Mutating a minibinder against 3-aminobutyryl-CoA ammonia-lyase

The surface covered by this binder is a patch of β-strands and neighboring loops on 3-aminobutyryl-CoA ammonia-lyase from Actinomycetes. It offers exposed backbone, small and hydrophobic side chains, and positively charged arginines. The binder, a helical protein of 64 residues, met it mainly with its first helix and the loop before its third. All structures and binding effects described here were computed, and none was measured.

Target sequence: MTGGSGGAVSAGGGREEGAGDGRGSGGDPRLGLTVRHRRYVPYSHAHYAGNLVDGAYALALFGDVATEVCIRTDSDEGLFAGYADVRFRAPIRAGDVLEVVATVTRVGTRSRTLDLECRVVCRGRPDRGGSAAEVLDPPVVAVTAVGTVVVPGAASAPPGVGTAGPPPATSPPPPVWTPSATAPDPGPPAR

Starting binder sequence: SPFDEMDKYINLSFDWLDELERSGSPEAKRKFKKYAKKADAAQDAMPGGFIKVLNLEYYLYLLS

Folding the sequences together gives this model.
């Protein structure tokens, strides 16, 4: 449905907005969902000479954008599990304007995998005078990562069985405990 | 894929955590810990490494 949401630019990969070109590709409709945050980097975050900002700052921003992804995909803030393939590609400075982008690339049973990118879109130019600045076009990619978020309740959504059914006349039925059939150890009964 | 493996064991961990919360069963606790360790191992096996944020066994401690 909303992959190409009204008024949004519908064509073109790398869409700058959350257009649906990554959505509805025959799979899970959450694939390709994109969330963008913009953030001005306060000078209080300068950590090194030259007003450089600690790379960990970008990782915190990834946590923020991933939370919004989970709210949109699952109505749950999620638990951030970790990062794979973190790459620090360019410096971030105090006074930068950042664009932080998360794109859903994989939907597991309870996990969501995100491509995460932090770009510098504006930067100060004190060499041109005190408050001078410029737009960076194209933006400079500063940090990339792959994030994983976990939604604990996603698999407890009604498995299509039982929860709206009759009251548990016999309590939890033993059959949901049958071991063996699928995995080395079967999961506990669904609720 | 390594993400599939991690997802499988995360999901099994939470399934057994749900059962532990329902029943208090020592077996459910043992199974939760087993699969939490397998999820951790899947994270360790990620190409290029994995920076861990969520510790599943500590999460159990906070819930209990």
């Amino acid at each position: 449905m909303t992959g190409g949401s009204g008024g949004a630019v519908s064509a073109g990969g790398g869409r700058e907005e959350g257009a649906g070109d990554g959505r509805g590709s025959g799979g899970d409709p959450r694939l390709g969902l994109t969330v963008r945050h913009r953030r001005y980097v306060p000078y209080s975050h300068a950590h090194y000479a030259g007003n450089l900002v600690d790379g960990a700052y970008a990782l915190a921003l990834f946590g923020d954008v991933a939370t919004e992804v989970c709210i949109r995909t699952d109505s749950d803030e999620g638990l951030f599990a970790g990062y794979a393939d973190v790459r620090f590609r360019a410096p971030i400075r105090a006074g930068d304007v950042l664009e932080v982008v998360a794109t859903v690339t994989r939907v597991g049973t309870r996990s969501r995998t995100l491509d995460l990118e932090c770009r510098v879109v504006c930067r100060g130019r004190p060499d041109r005078g005190g408050s001078a600045a410029e737009v960076l076009d194209p933006p400079v990619v500063a940090v990339t990562a792959v994030g994983t978020v976990v939604v604990p309740g996603a698999a407890s959504a009604p498995p299509g069985v039982g929860t709206a059914g009759p009251p548990p006349a016999t309590s939890p039925p033993p059959p949901v405990w049958t071991p063996s059939a699928t995995a080395p150890d079967p999961g506990p009964p669904a609720r | 894929s390594p993400f599939d493996e991690m997802d499988k064991y995360i999901n099994l961990s939470f399934d057994w955590l749900d059962e532990l919360e329902r029943s208090g069963s020592p077996e459910a606790k043992r199974k939760f810990k087993k699969y939490a360790k397998k999820a951790d191992a899947a994270q360790d096996a990620m190409p290029g490494g994995f920076i861990k944020v969520l510790n599943l066994e500590y999460y159990l401690y906070l819930l209990s």

Each design was made by mutating the best binder so far, called the reference, and was then compared with it. The starting binder was the first reference.

Design 1. Once F3E and V53F were made, the predicted interaction with the target was severely undermined. In the reference, the binder's Phe3 in helix 1 lay against target Arg106, Thr113 and Val146. Its loop residue Val53 covered target Phe80 through Tyr83 and made a backbone hydrogen bond with Ala81. The variant could not be placed reliably, so its contacts were unknown. Trading a ring for a charge may have cost nonpolar packing, and a ring at position 53 may have crowded the strand, but the two effects could not be separated. Neither mutation was kept.

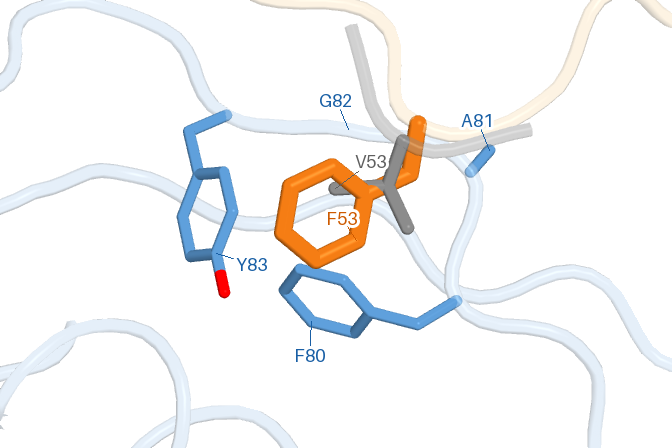
V53F beside target Phe80, Ala81, Gly82 and Tyr83, with the old side chain in gray, the new one in orange and target residues in blue. In every panel, a dashed line is a polar contact in that particular model; the description keeps to bonds found in a majority of the models.

Design 2. For the N11T variant, the predicted binding affinity improved. Asn11, in the binder's first helix, had touched target Thr109 and hydrogen-bonded to Arg110. Threonine gave up that bond and packed against both residues, while the backbone of binder Phe3 gained a hydrogen bond to target Arg106. A compact, branched side chain may have fitted this loop better than an amide, since an exposed hydrogen bond must compete with water and often adds little. This design became the reference.

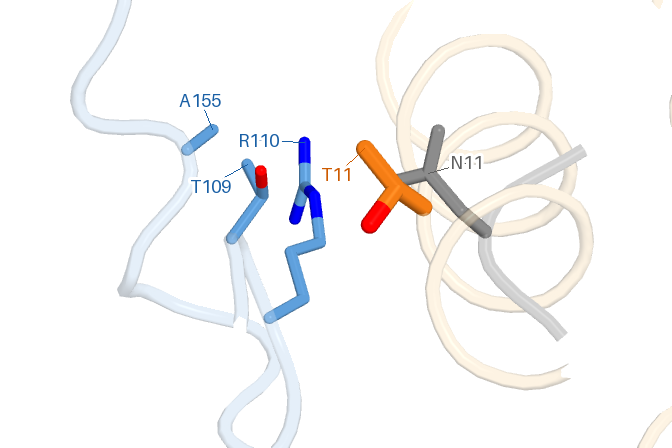
N11T with target Thr109, Arg110 and Ala155.

Design 3. After D7F, the binder was expected to hold the target far more loosely than the reference did. Asp7 of helix 1 had nestled against the target loop from Gly108 to Ser111, hydrogen-bonding to the backbone of Thr109, Arg110 and Ser111 and also to the serine itself. A carboxylate is well suited to gathering the backbone NH groups of such a turn. Phenylalanine is larger and cannot accept those bonds, which probably explains why no dependable binding arrangement emerged. Asp7 stayed.

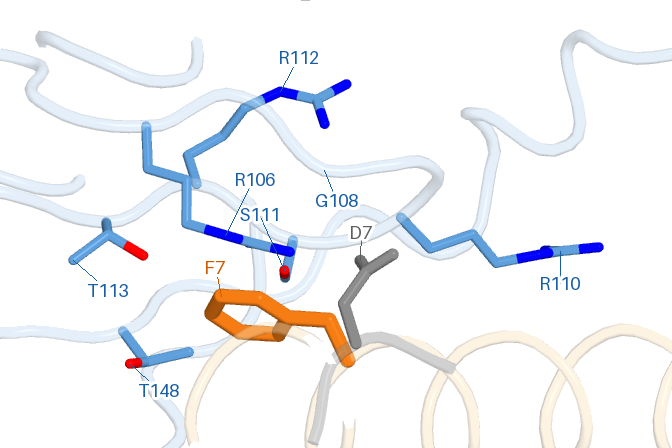
D7F, with the variant laid onto the earlier design's pose, near target Arg106, Gly108, Arg110 and Ser111.

Design 4. The combination of F3Y and M46F was predicted to bind better than the reference. Tyr3 kept the packing that Phe3 had made on target Arg106, Thr113 and Val146, though the backbone hydrogen bond to Arg106 disappeared. In the binder's loop, Met46 had made no lasting contact, whereas Phe46 reached target Ala84, which binder Phe50 no longer touched. The added ring may have covered the strand more fully, but neither mutation could be credited alone. Both entered the new reference.

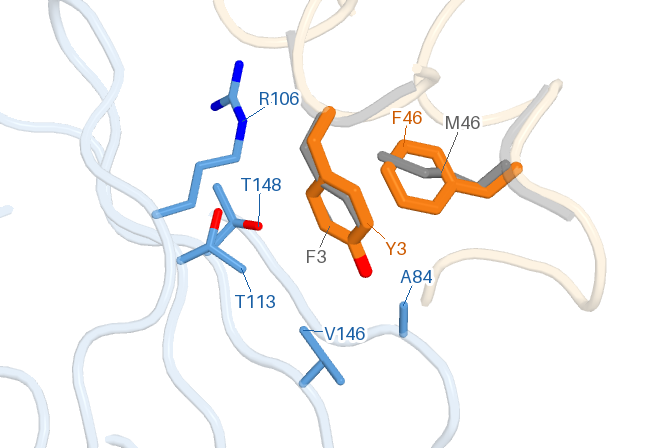
F3Y and M46F with target Ala84, Arg106, Thr113, Val146 and Thr148.

Design 5. The short version for K52V with L54I was that binding likely worsened. Position 52 of the binder's loop only grazed target Ala81 and Gly82, whether it held lysine or valine. Leu54 had packed against target Leu79 and Ala81; isoleucine touched Leu79 and Phe80 instead, while keeping the backbone hydrogen bond to Ala81. Branching closer to the backbone may have given a poorer fit, although the loss of the lysine could also have mattered. The reference was unchanged.

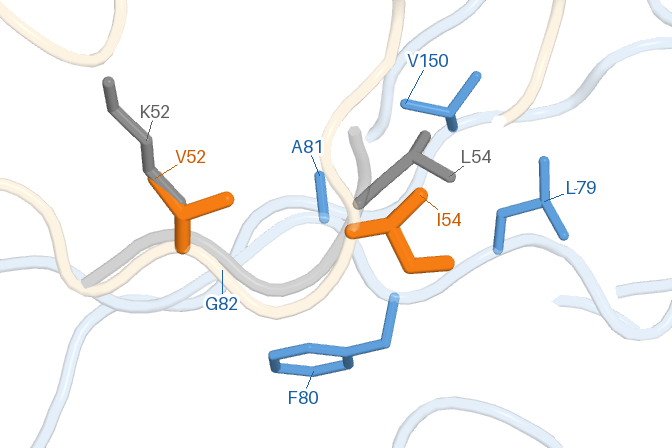
L54I and K52V beside target Leu79, Phe80, Ala81, Gly82 and Val150.

Design 6. Once K8V and V53M were made, the modelled interaction remained about as strong as in the reference. Position 8 in helix 1 had no persistent target contact with either side chain. Met53 reproduced the packing of valine on target Phe80 through Tyr83 and its backbone bond to Ala81, although the binder shifted on the surface. This site therefore seemed able to take a longer, flexible hydrophobic residue. With no gain predicted, the pair was not carried forward.

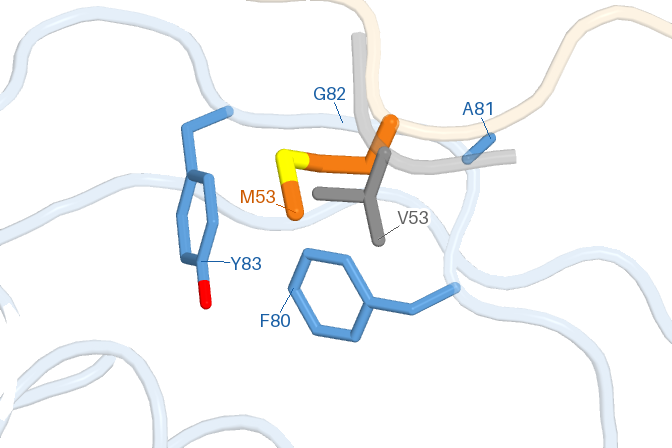
V53M against target Phe80, Ala81, Gly82 and Tyr83.

Design 7. For the variant with F14K and I51T, the computed affinity declined sharply. Binder Phe14 in helix 1 had rested on target Arg110, Val150 and Pro152. Ile51 in the loop had packed on target Tyr83 and Val86, with a backbone hydrogen bond to Tyr83. No trustworthy complex was obtained for the variant. Both mutations made a hydrophobic contact more polar, and the lysine would have brought a positive charge near Arg110, so either could have been responsible. Both were discarded.

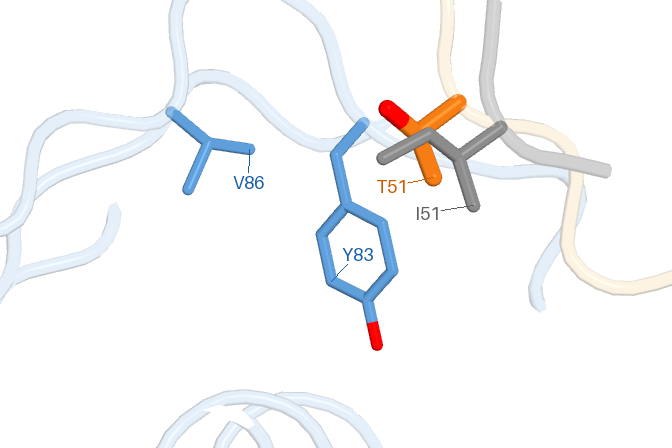
I51T with target Tyr83 and Val86.

Design 8. After D7I and L12R, the binder was predicted to grip the target much more loosely than the reference did. Ile7 touched only target Ser111 and made none of the aspartate's hydrogen bonds. Further along helix 1, Arg12 lost the contact that leucine had made with Ala164 in the target's proline-rich tail. The binder moved: its Tyr3 gained hydrogen bonds to target Thr113 and Thr148 and its Phe14 reached Leu79, but its Tyr3, Met6 and Thr11 parted from target Arg106, Thr148 and Thr109, respectively. The new contacts evidently did not make up for the losses, and the reference stood.

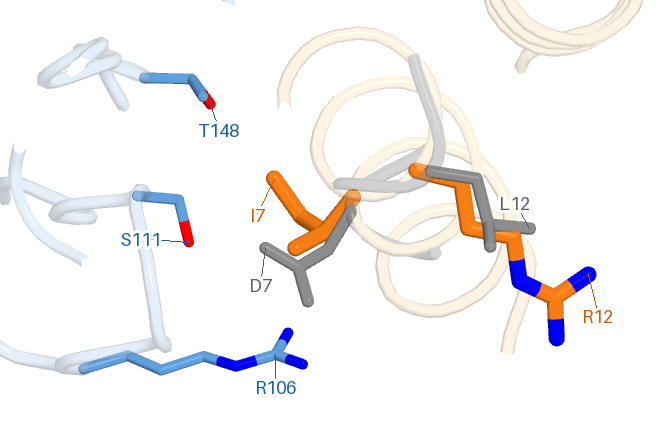
D7I and L12R, with the old binder laid onto the new pose, near target Arg106, Ser111 and Thr148.

Design 9. K8E came out level with the reference in predicted binding. Neither lysine nor glutamate at this helix 1 position engaged the target in a sustained way. Even a charge reversal next to binder Asp7 thus made no clear difference, probably because neighbors in a helix point in different directions. Lys8 was retained.

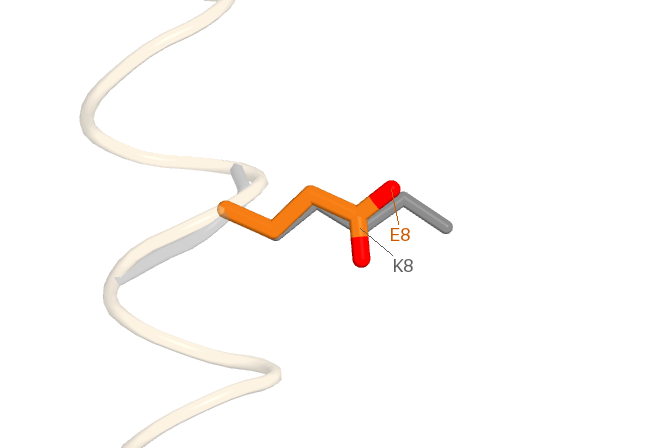
K8E, with the old binder laid onto the new pose and no target residue close enough to be drawn.

Design 10. For A39L with Y61E, the forecast was better binding. Position 39 in helix 2 and position 61 in helix 3 made no regular contact with the target before or after mutation. The only gain at the interface was that binder Ile10 now packed against target Arg110. The contacts did not really explain the result, though an indirect effect on the binder's fold or overall charge was possible. This design became the reference, with both mutations.

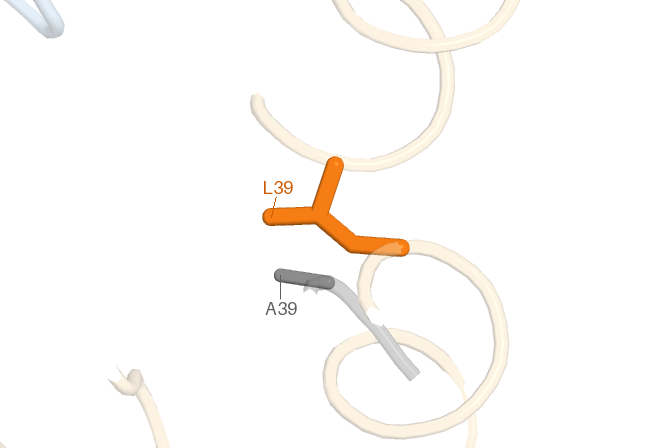
A39L, with no target residue near enough to be drawn.

Design 11. Once I51P and L63I were made, the interaction was predicted to be greatly weakened. Pro51 kept a backbone hydrogen bond with target Tyr83 but lost the packing of isoleucine on Tyr83 and Val86. Position 63 in helix 3 stayed clear of the target in both forms. The loop mutation was thus the likelier cause, which suggested, in line with design 7, that position 51 needed a sizeable hydrophobic side chain as well as its backbone bond. Neither mutation was adopted.

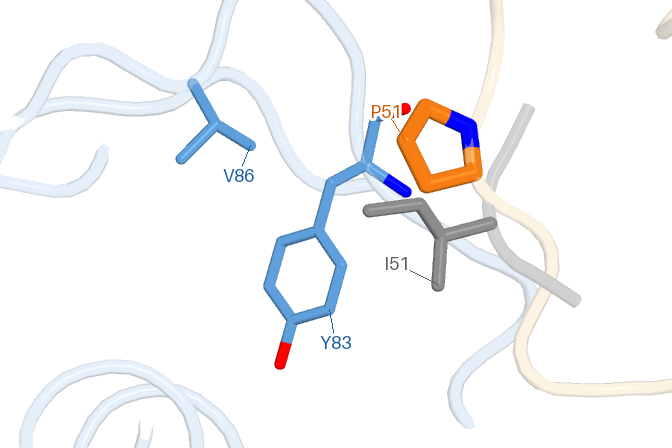
I51P next to target Tyr83 and Val86.

Design 12. For the variant carrying D4Q and D7Y, the expected affinity fell steeply, and no reliable bound structure was found. In the reference, Asp4 of helix 1 formed a salt bridge with target Arg106, which neutral glutamine cannot do. Tyrosine replaced the hydrogen-bonding carboxylate of binder Asp7 with a bulky ring. Because phenylalanine alone had been so damaging there, this design said little about Asp4 itself. Both aspartates stayed.

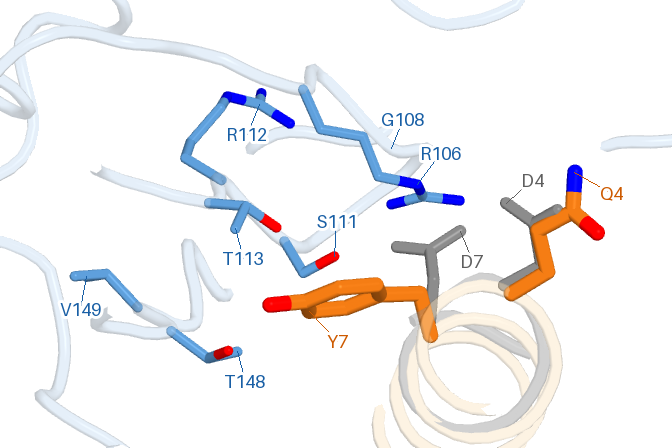
D7Y and D4Q, with the variant laid onto the earlier design's pose, near target Arg106, Gly108, Ser111 and Thr113.

Design 13. After W16L and R22F, both in helix 1, the binder was modelled as holding on more loosely than the reference. Trp16 had hydrogen-bonded to the backbone of target Ala164 and packed on Gly165 and Pro166, while Arg22 had only brushed Ala169. Neither replacement kept a stable contact. Binder Leu12 also lost target Ala164, and binder Asp15 and Glu19 lost Pro166. Tryptophan, with a flat face for proline and an NH for the backbone, may have held this part of the tail in place, although such a tail is probably mobile. The pair was dropped.

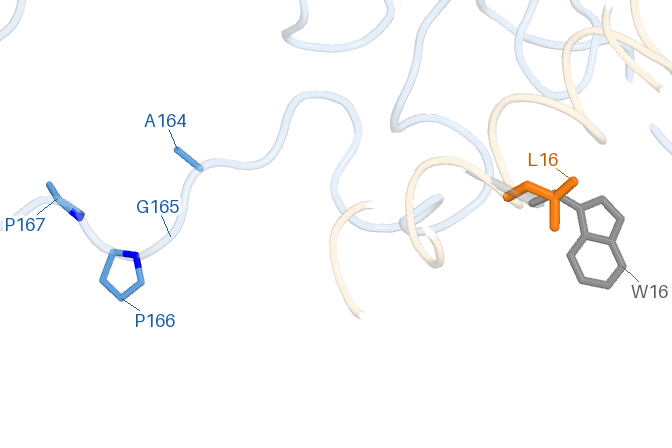
W16L with target Ala164, Gly165, Pro166 and Pro167.

Design 14. D7N together with Y59K fell far below the reference in predicted binding. Asn7 still touched and hydrogen-bonded to target Ser111, but the bonds to the loop's backbone were gone. In helix 3, Lys59 lost the packing of tyrosine on target Leu79. Binder Ile10 and Thr11 also came away from target Arg110, and binder Phe50 from Thr148. Asparagine nearly matches aspartate in shape, so the missing bonds pointed to a need for the carboxylate, though Y59K may have shared in the decline. The reference remained as it was.

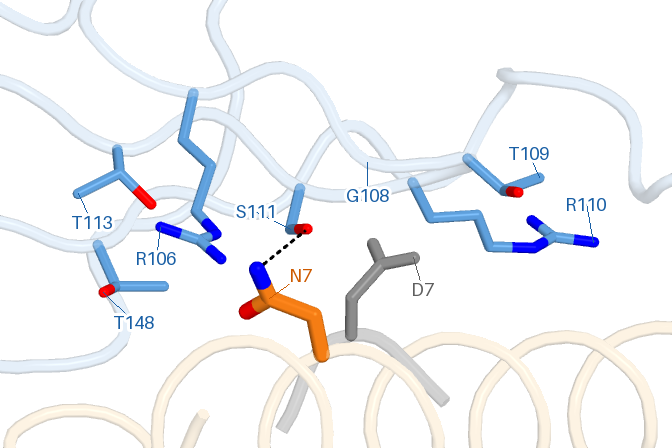
D7N near target Arg106, Gly108, Thr109, Arg110 and Ser111.

Design 15. In short, D7T with L20Q meant that binding was likely much worse. Thr7 only skimmed target Gly108 and Ser111, without the aspartate's hydrogen bonds. Position 20, later in helix 1, had no consistent target contact as leucine or glutamine. The binder shifted, its Thr11 leaving target Arg110 and its Phe50 leaving Thr148. A small polar side chain apparently could not stand in for the carboxylate, although an effect of L20Q on the fold was not excluded. Neither mutation was kept.

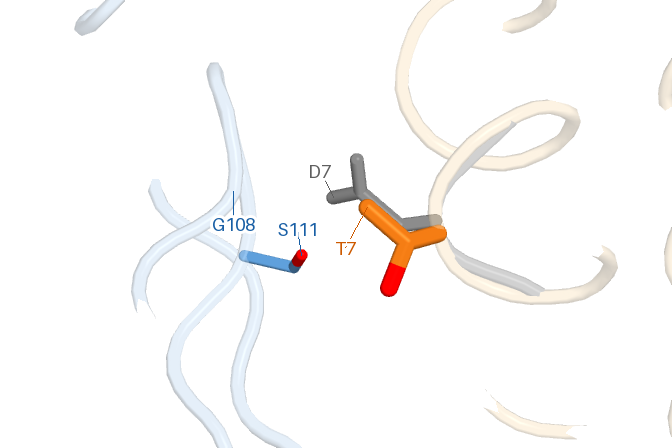
D7T, with the old binder laid onto the new pose, beside target Gly108 and Ser111.

Design 16. Once E21A was made, the predicted interaction was essentially preserved. Glu21 in helix 1 had lacked a lasting contact, whereas alanine packed on target Val176, and binder Asp18 picked up target Pro173. Both target residues lie far along the tail, where flexibility may have made a light touch worth little. The mutation was not carried forward.

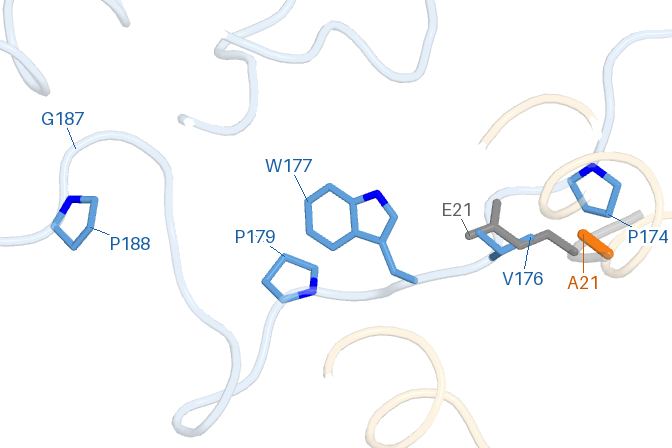
E21A with target Pro174, Val176, Trp177 and Pro179.

Design 17. For the F50L variant, the computed affinity declined. Phe50 in the binder's loop had spanned target Ala81, Gly82, Tyr83 and Thr148. Leucine kept Tyr83 and touched Ala84, but lost the others. Alanine and glycine leave a shallow stretch on a strand, which a broad, flat ring probably covered better than a smaller branched chain could. Phe50 stayed.

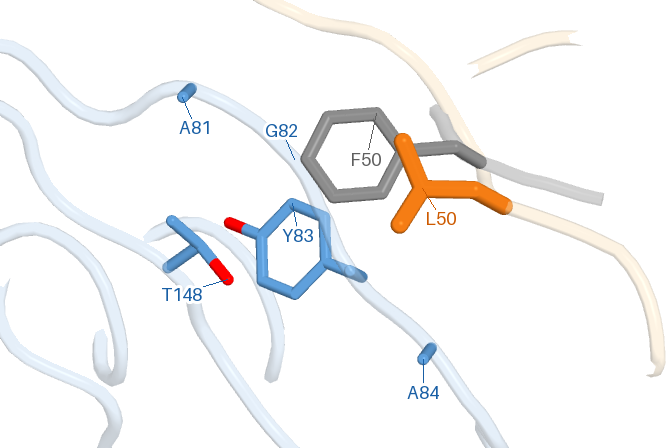
F50L against target Ala81, Gly82, Tyr83, Ala84 and Thr148.

Design 18. After Y3M and F14Y, both in helix 1, the binder's hold was predicted to be far looser than that of the reference. Met3 kept target Arg106 and Thr113 but lost Val146. Tyr14 kept target Arg110, Val150 and Pro152 but lost Leu79, which Phe14 touched in the reference. Binder Tyr59 also lost Leu79, and binder Asp7 no longer packed on target Thr109. The added hydroxyl may have been unwelcome beside a leucine, or methionine may have been too slender to replace a ring; the design did not distinguish these causes. Both mutations were set aside.

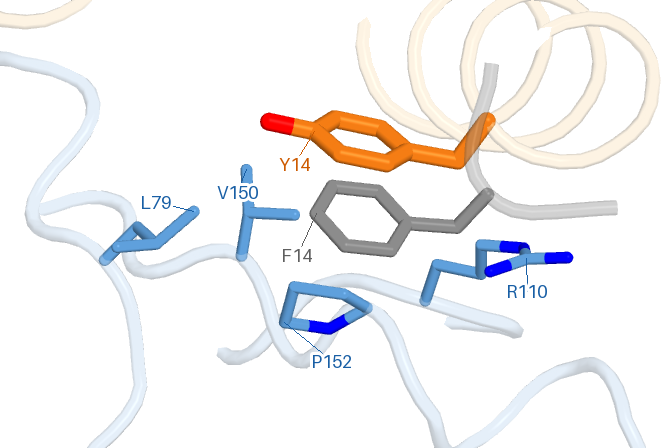
F14Y with target Leu79, Arg110, Val150 and Pro152.

The best binder overall was design 10, which carried F3Y, N11T, A39L, M46F and Y61E. It was predicted to bind far better than the starting binder, and its interface was modelled with confidence.

Final binder sequence: SPYDEMDKYITLSFDWLDELERSGSPEAKRKFKKYAKKLDAAQDAFPGGFIKVLNLEYYLELLS

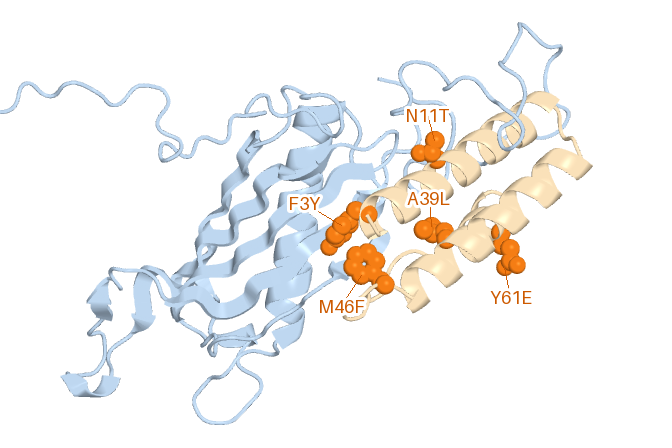
The final complex, with the target in pale blue, the binder in pale orange and the side chains that differ from the start as orange spheres.

On this target, the predictions favored above all an aspartate at binder position 7, bonded into the target's Gly108 to Ser111 loop. Every design that replaced it fared far worse, whether the substitute was aromatic, aliphatic or polar, although only D7F was tested alone. Around it, the best model had binder Asp4 paired with target Arg106, binder Asp15 and Asp18 paired with Arg110, and a compact threonine at position 11.

The predictions also favored hydrophobic cover for the strands. Phenylalanine was preferred to leucine at binder position 50. Evidence from paired mutations supported a ring at 3, phenylalanine at 14, isoleucine at 51, leucine at 54 and valine or methionine at 53, with the backbones of 51, 53 and 54 bonded to target Tyr83 and Ala81. More tentatively, it supported Phe46 over target Ala84, Tyr59 on Leu79 and Trp16 against the tail. The changes to avoid, by these predictions, were removing the carboxylate at position 7 and shrinking or adding polarity to the side chains at 14, 50 and 51, while changes at positions 8 and 21 offered nothing.